Antibody Fv design against YceD from Chromatiales

The site on YceD, the large ribosomal RNA subunit accumulation protein, posed a mixed chemical problem. Nonpolar side chains lay among charged groups and exposed loop backbone, so a binder had to cover greasy surface without stranding polar atoms. All structures and outcomes here were computed, and none was measured.

Target sequence: MLEPKAFAARGLRVCVETPLREWARLAAVDEAGDVSAQRVRVDVRFQPDANGAPLLEGEIGFRLGCLCQRCLEPLALDLVARPKLFFGAGNELGPSAAAAGFEHCEPEPGVTLRQLLEDEALLSIPVFPVHERSEDCGTLADELAALEPADGGQKSSSPFAVLAELKRKN

Starting Fv: VH: EVQLVESGGGLVQPGGSLRLSCAASGFDIFISWMHWVRQAPGKGLEWVASIYLIKNIKYYADSVKGRFTISADTSKNTAYLQMNSLRAEDTAVYYCARSRLLMGLYFQYWGQGTLVTVSS VL: DIQMTQSPSSLSASVGDRVTITCRASQSISNHLAWYQQKPGKAPKLLIYSASSLQSGVPSRFSGSRSGTDFTLTISSLQPEDFATYYCQQYLGFPLTFGQGTKVEIK

Folding the sequences together gives this model.
Amino acid sequence: MLEPKAFAARGLRVCVETPLREWARLAAVDEAGDVSAQRVRVDVRFQPDANGAPLLEGEIGFRLGCLCQRCLEPLALDLVARPKLFFGAGNELGPSAAAAGFEHCEPEPGVTLRQLLEDEALLSIPVFPVHERSEDCGTLADELAALEPADGGQKSSSPFAVLAELKRKN
Amino acid sequence: EVQLVESGGGLVQPGGSLRLSCAASGFDIFISWMHWVRQAPGKGLEWVASIYLIKNIKYYADSVKGRFTISADTSKNTAYLQMNSLRAEDTAVYYCARSRLLMGLYFQYWGQGTLVTVSS
Amino acid sequence: DIQMTQSPSSLSASVGDRVTITCRASQSISNHLAWYQQKPGKAPKLLIYSASSLQSGVPSRFSGSRSGTDFTLTISSLQPEDFATYYCQQYLGFPLTFGQGTKVEIK
Repeated sequence: MLEPKAFAARGLRVCVETPLREWARLAAVDEAGDVSAQRVRVDVRFQPDANGAPLLEGEIGFRLGCLCQRCLEPLALDLVARPKLFFGAGNELGPSAAAAGFEHCEPEPGVTLRQLLEDEALLSIPVFPVHERSEDCGTLADELAALEPADGGQKSSSPFAVLAELKRKN
Repeated sequence: EVQLVESGGGLVQPGGSLRLSCAASGFDIFISWMHWVRQAPGKGLEWVASIYLIKNIKYYADSVKGRFTISADTSKNTAYLQMNSLRAEDTAVYYCARSRLLMGLYFQYWGQGTLVTVSS
Repeated sequence: DIQMTQSPSSLSASVGDRVTITCRASQSISNHLAWYQQKPGKAPKLLIYSASSLQSGVPSRFSGSRSGTDFTLTISSLQPEDFATYYCQQYLGFPLTFGQGTKVEIK
């Protein structure tokens, strides 16, 4: 059971590595199959703020097999989620905590810590993962580059138009 | 076993509204792309809308922008298409479809469809 | 928008024939192409994804290939259950678009 107030009072730190297969929703996203030995690394800590309201922050590291959405070749996607959650009343999240990136979290009753961390991990997945550099995309990268407008100014509603823009020099 | 079951189709007058539902089983729609694809009688397939539920990102065909809204309720594992300001050219069988996350925007799974008829 | 042009619109063939259907994209889409089969009164069924990858459970007589912006669906030896309408679909970008369909009829 997720008990943020009690966990923060104890200064609970969770620092574990578990097999990806134990993270049911996250494992269901992994399509490669040949990375079945993948592990999820968690290092998160609960602590109180100045008023005793519970905070959670840390890192969740994991690797997923997928297809590059630019070239459709296999891609090993290394991800790190960095949750910063405030479990106090929503009106008690102060400006400096909000500026530090803390977001209000009001988990449903019965939510476990694993479920909470899994949701944070899922939010870190890019909508259209691609190889970090276009030249890593093999033969398809040249064909996708040819889709960019010759004048360079026309924007498209295509999800891959954003990828083309990210590749352009400033 | 993955199943998609559409409902909510029927006869409606031009300018009217209708809400379609797509009840999913055998998978978690939260970790999916969900789509609506329609087929006018005797015609080909036309993509209508898509949603990426993790980040609530939505895309629409130009013919339906401003009139249709795709949404979902993950607690019911159900996707929806709210259709407003309906026109005769919206008459079609509406299919719900799923793409697996991170594999590409092709439709591995389809429902059987629900008929929407827009007529005076 | 990416237009997909399918040909032929229809064809007649006999059981055992080799059948080819072509789909041309209005611009490069690399391998972001799928093929579907649809029988009357039923939803489409995925056959091929990524231009040439066979969906699980689809008979090996179906194959897909690409040459530039031209894509081909081939049925190596037509069976009675293959009489249907076939659609290509690009998924490089939104809007997702389909070819107009090819009806395969018994001769």

Numbering is sequential along each chain, and binder residues are marked VH or VL. At the start, VH F30, I31 and I54 gathered around target L122, and VH W33 covered target V127 and F128. In CDR-H3, VH L102 lay among target V29, C66, I125 and P129. Salt bridges joined VH D28 to target R25 and VH R100 to target E31. A script chose the substitutions, each time building on the current lead, initially this Fv.

With VL S30K + VL G93L, predicted affinity stayed about where it was. The pose shifted, and the lysine grazed target R70 where serine had grazed target L140, E143 and L144. VL position 93 made no lasting contact before or after.

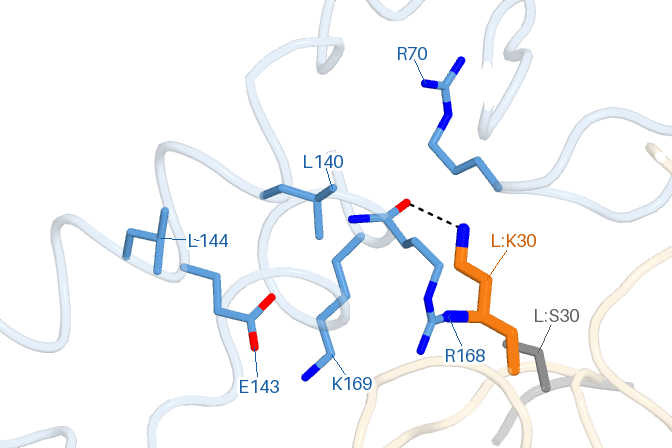
VL S30K near target R70, L140, E143 and L144, with the old side chain gray, the new one orange and target residues blue. Each close-up shows one of several predicted models, with close polar atoms joined by dashes; a bond that most other predictions lack is treated as absent in the text.

The VH Y52P + VL L92R variant was predicted to bind more strongly than the current lead, and replaced it. Proline kept tyrosine's contact with target V127. VL L92 had held no steady contact, whereas arginine hydrogen-bonded to the backbone of target R70, plausibly a useful addition. The pose and other contacts also changed, so neither substitution could be credited alone.

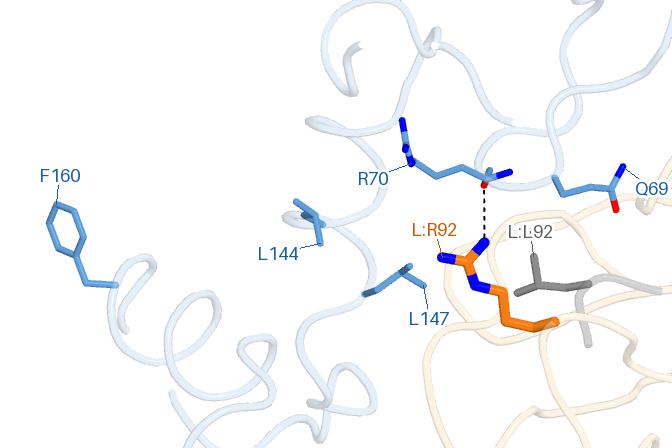
VL L92R with target Q69, R70, L144, L147 and F160.

VH Y59R + VL S28A was a large predicted regression. The old residues had only brushed target F128 and L147, respectively, and the new ones held no steady contact. In the shifted pose, VH L102 and VL H32 lost hydrogen bonds to the backbone of target L67 and Q69, which may have mattered more than the local changes.

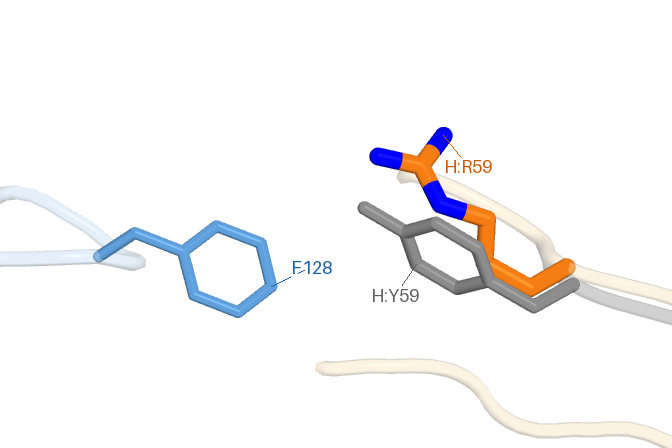
VH Y59R beside target F128.

In models of the complex, VH K55W + VH M103N bound far less favorably than the current lead. No reliable pose emerged. The lysine had hydrogen-bonded to the backbone of target L123 and I125, a double role tryptophan could hardly fill. The methionine had rested against target E31 and L67, which the shorter, polar asparagine would probably cover poorly.

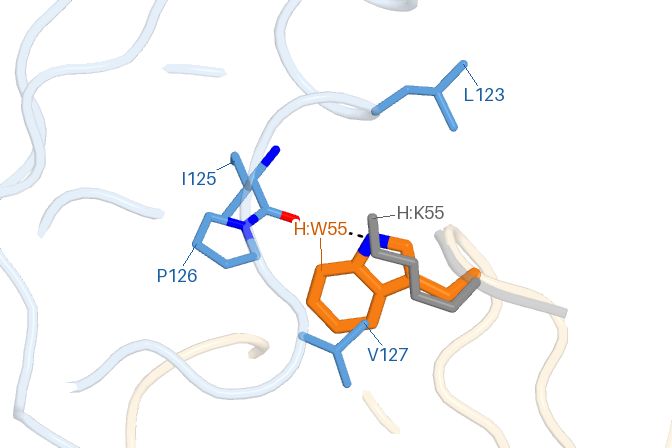
VH K55W with target L123, I125, P126 and V127.

Benchmarked against the current lead, VH L101N + VH L102F ranked far lower for predicted binding. VH L101 had lightly touched target V29, I125 and V127, while VH L102 had nestled among target V29, C66, I125 and P129. A polar amide or a bulky ring may have suited this nonpolar patch badly, but the variant could not be placed with confidence.

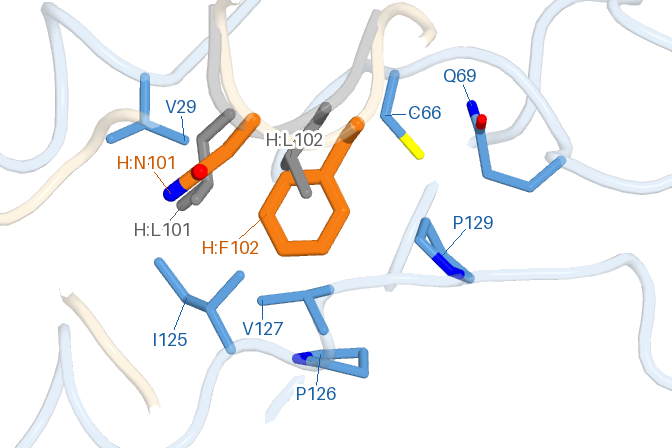
VH L102F and VH L101N laid onto the earlier pose, with target V29, C66, I125 and P129.

Carrying VH I31F + VH G104A, the modelled complex appeared far less stable. Isoleucine had fitted against target A28, V29 and L122, and glycine had skimmed target Q69. Both replacements added bulk, so crowding was possible, though no dependable pose was available to check it.

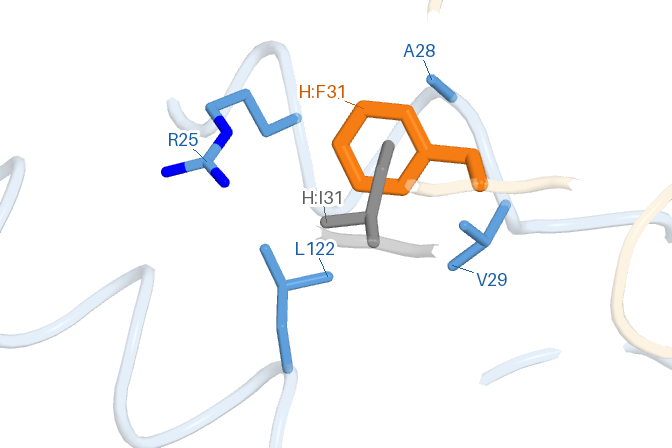
VH I31F with target R25, A28, V29 and L122.

With VH M103L + VL H32V, predicted affinity fell sharply. Leucine retained methionine's contacts with target E31 and L67. Valine still met target L72 but could not reproduce histidine's hydrogen bond to the backbone of target Q69. That loss was a plausible cause, although the pose also moved.

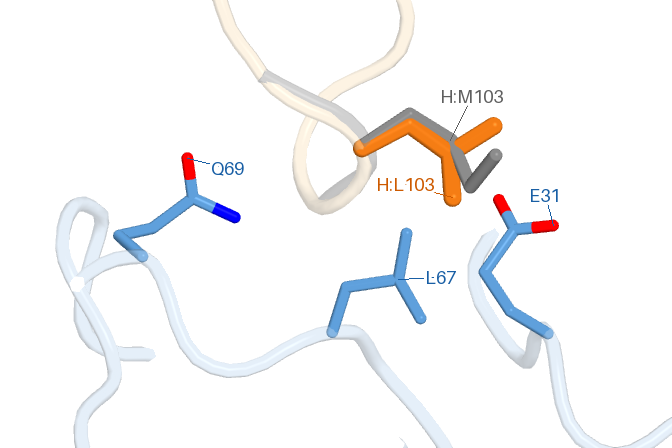
VH M103L with target E31, L67 and Q69, the old binder laid onto the new pose.

The VH R100Y + VL R92Q variant was predicted to bind much more weakly than the current lead. Tyrosine lay against target E31 but gave up arginine's salt bridge to it and a hydrogen bond to the backbone of target A28. Glutamine lost the bond to target R70. New backbone bonds from CDR-H3 to target Q69 apparently did not compensate.

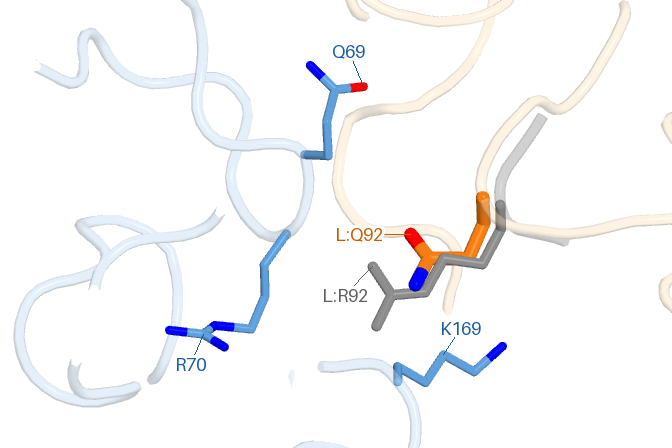
VL R92Q with target Q69, R70 and K169.

VH F30Y + VL F94E brought essentially no predicted change. Tyrosine covered target L122 as phenylalanine had. VL position 94 exchanged a glancing contact with target F128 for one with target S157, and was perhaps too peripheral for its new charge to matter.

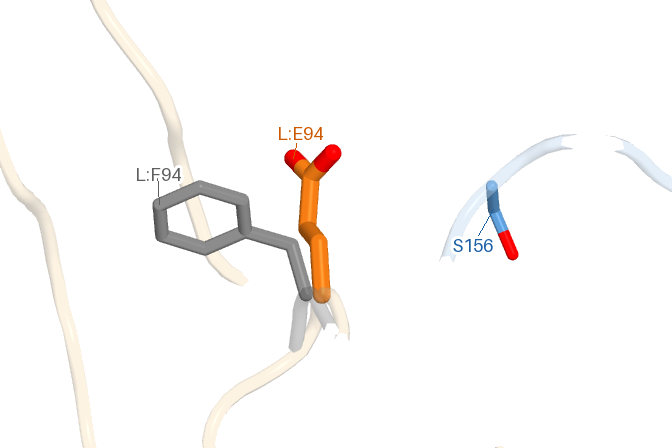
VL F94E near target S156, the old binder laid onto the new pose.

In the models, VH P52H + VL Y91F bound more favorably and became the current lead. Histidine maintained the contact with target V127. VL Y91 had scarcely reached target L72, but phenylalanine settled against it, a natural nonpolar pairing. As the pose adjusted, VH F30 regained target R25 and VH K55 packed against target L123, so the gain may have had several sources.

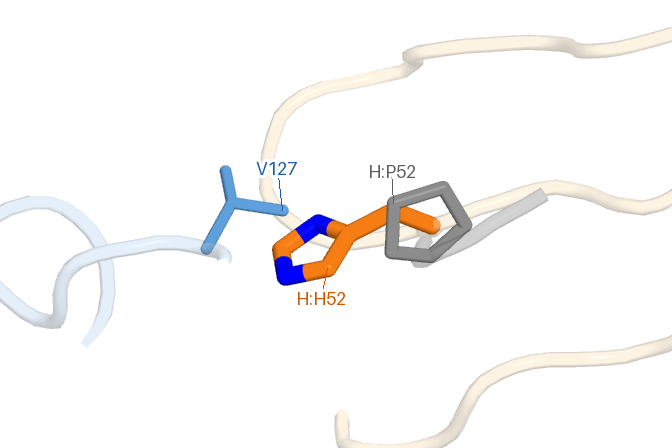
VH P52H beside target V127, the old binder laid onto the new pose.

Against the current lead, VH R100I + VH L101Y ranked lower for predicted binding. Tyrosine took over leucine's contact with target V29. Isoleucine touched target E31 but could not form arginine's salt bridge. Together with the earlier VH R100Y variant, this suggested that packing alone served that carboxylate poorly.

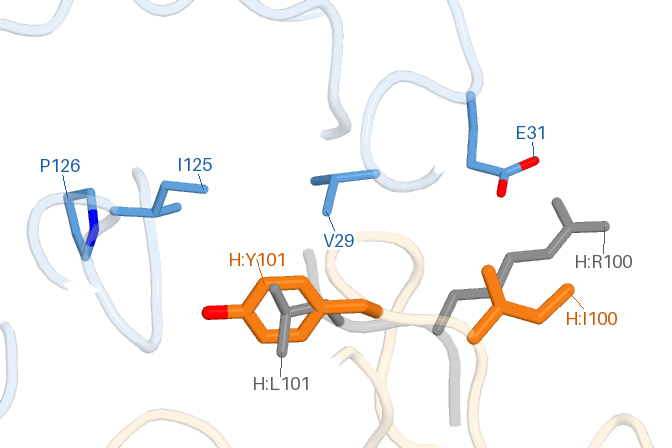
VH L101Y and VH R100I with target V29, E31, I125 and P126.

Carrying VH W33L + VL R92G, the computed complex looked less stable. The broad indole had spanned target V127 and F128, whereas leucine held neither. Glycine surrendered arginine's hydrogen bond to target R70 and only grazed target P159, F160 and L163. Either loss could have contributed.

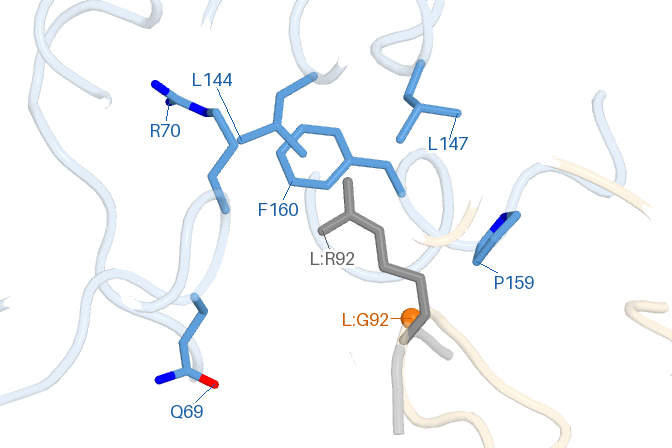
VL R92G with target Q69, R70, P159 and F160.

With VH R100K + VL R92A, predicted affinity held roughly level. Lysine preserved the salt bridge to target E31, while alanine lost the contacts with target R70 and P159. VL R92 therefore seemed dispensable here, hinting that its partner substitutions had driven the earlier declines, although a benefit from lysine could have masked a cost.

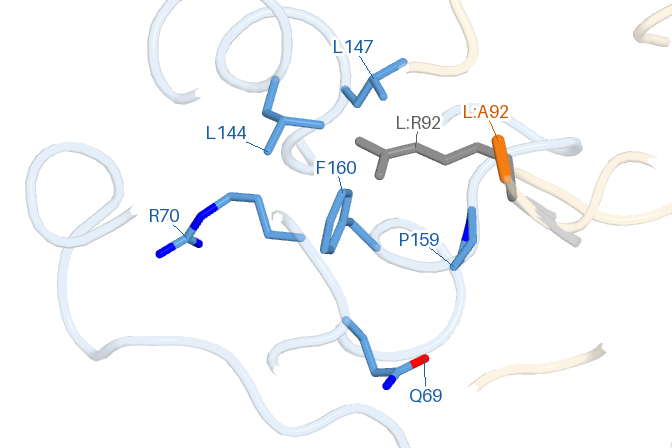
VL R92A with target Q69, R70, P159 and F160.

The VH Y59Q + VL N31K variant was predicted to bind about as strongly as the current lead, and was not kept. Glutamine dropped tyrosine's faint contact with target F128. Where asparagine had brushed target L72, lysine lay along it and formed a salt bridge with target E73. The added contacts gave no evident net gain.

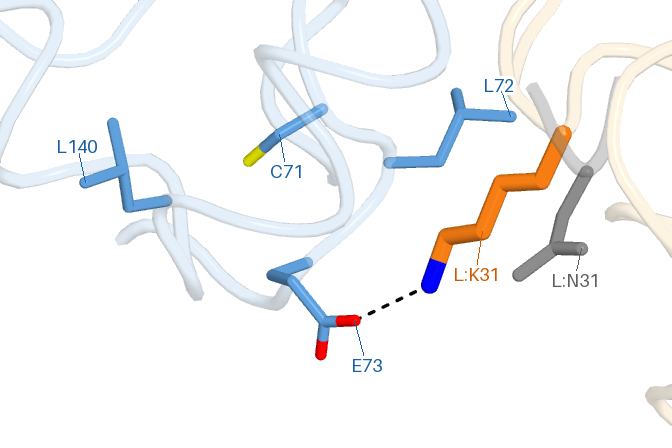
VL N31K with target C71, L72, E73 and L140.

VH Y59G + VH L102R was a steep predicted setback. Glycine traded a light touch on target F128 for one on target N170. Arginine kept leucine's contact with target C66 and its backbone bond to target L67, but lost target V29, I125 and P129 as the pose moved. Since VH Y59 had been replaced before without a net penalty, putting a charge into this nonpolar patch was the likelier cause.

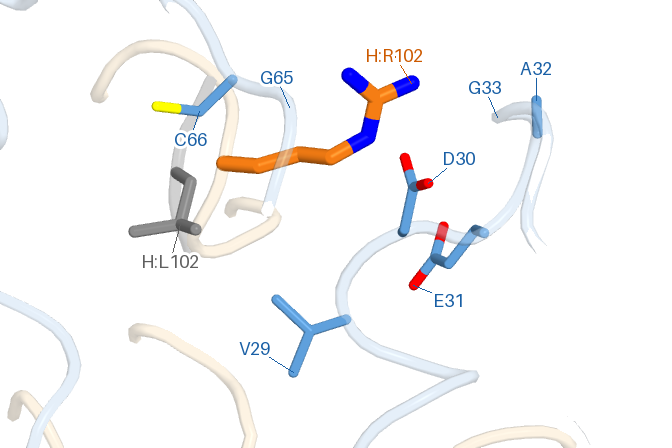
VH L102R with target V29, D30, E31, G65 and C66.

In the modelled complex, VH S32N + VH R100K bound more favorably and became the current lead. Lysine maintained arginine's salt bridge to target E31, and neither residue at VH position 32 had a steady target contact. In the new pose, VH L102 left target I125 and P129 for target L64, and the backbone of VH M103 hydrogen-bonded to target Q69. Asparagine may have acted indirectly, but it was never tested alone.

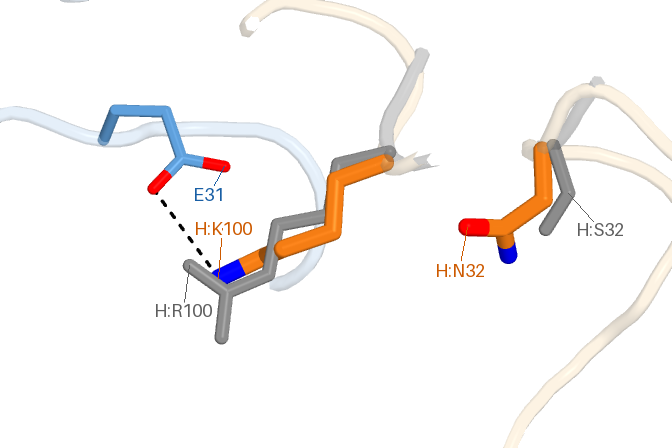
VH R100K and VH S32N with target E31, the old binder laid onto the new pose.

Benchmarked against the current lead, VH F30V + VL S52T ranked about equally for predicted binding. Phenylalanine had covered target R25 and L122, while valine only grazed target R25. Threonine, like serine, brushed target K155. The contacts did not explain why the lost packing went unpenalized.

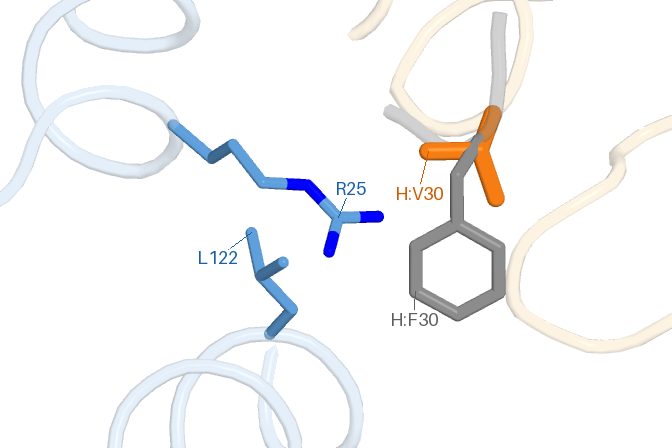
VH F30V with target R25 and L122.

The best design overall carried VH S32N + VH Y52H + VH R100K + VL Y91F + VL L92R. It was predicted to bind far better than the starting Fv, with a confidently modelled interface.

Final Fv: VH: EVQLVESGGGLVQPGGSLRLSCAASGFDIFINWMHWVRQAPGKGLEWVASIHLIKNIKYYADSVKGRFTISADTSKNTAYLQMNSLRAEDTAVYYCARSKLLMGLYFQYWGQGTLVTVSS VL: DIQMTQSPSSLSASVGDRVTITCRASQSISNHLAWYQQKPGKAPKLLIYSASSLQSGVPSRFSGSRSGTDFTLTISSLQPEDFATYYCQQFRGFPLTFGQGTKVEIK

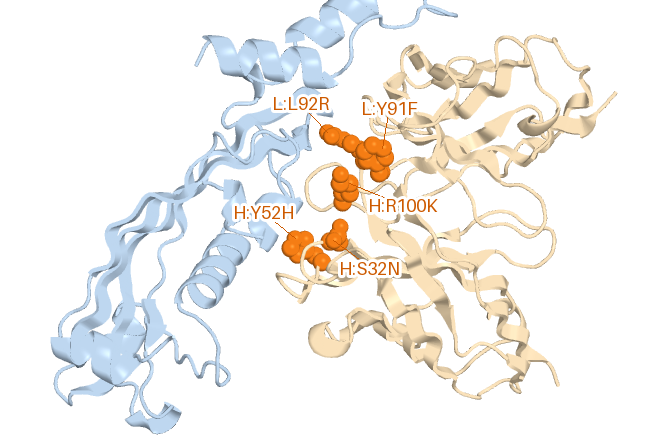
The final complex, target pale blue and binder pale orange, with side chains that differ from the start as orange spheres.

Because substitutions came in pairs, the preferences of single positions remained inferences. The predictions favored a nonpolar core: aliphatic VH I31, L101 and L102 around target V29, aromatic VH W33 over target V127 and F128, and VL F91 against target L72. They also favored lysine or arginine at VH position 100 opposite target E31, and hydrogen-bond donors for exposed target backbone, namely VH K55 for target L123 and I125 and VL H32 for target Q69. VH M103 was present in every lead, as was the salt bridge from VH D28 to target R25, whose value went untested. VH positions 30 and 52 and VL positions 92 to 94 appeared more forgiving. The predictions argued against a ring at VH position 31, a ring or charge at VH position 102, shrinking VH W33, neutralizing VH position 100, and removing the donors at VH K55 or VL H32.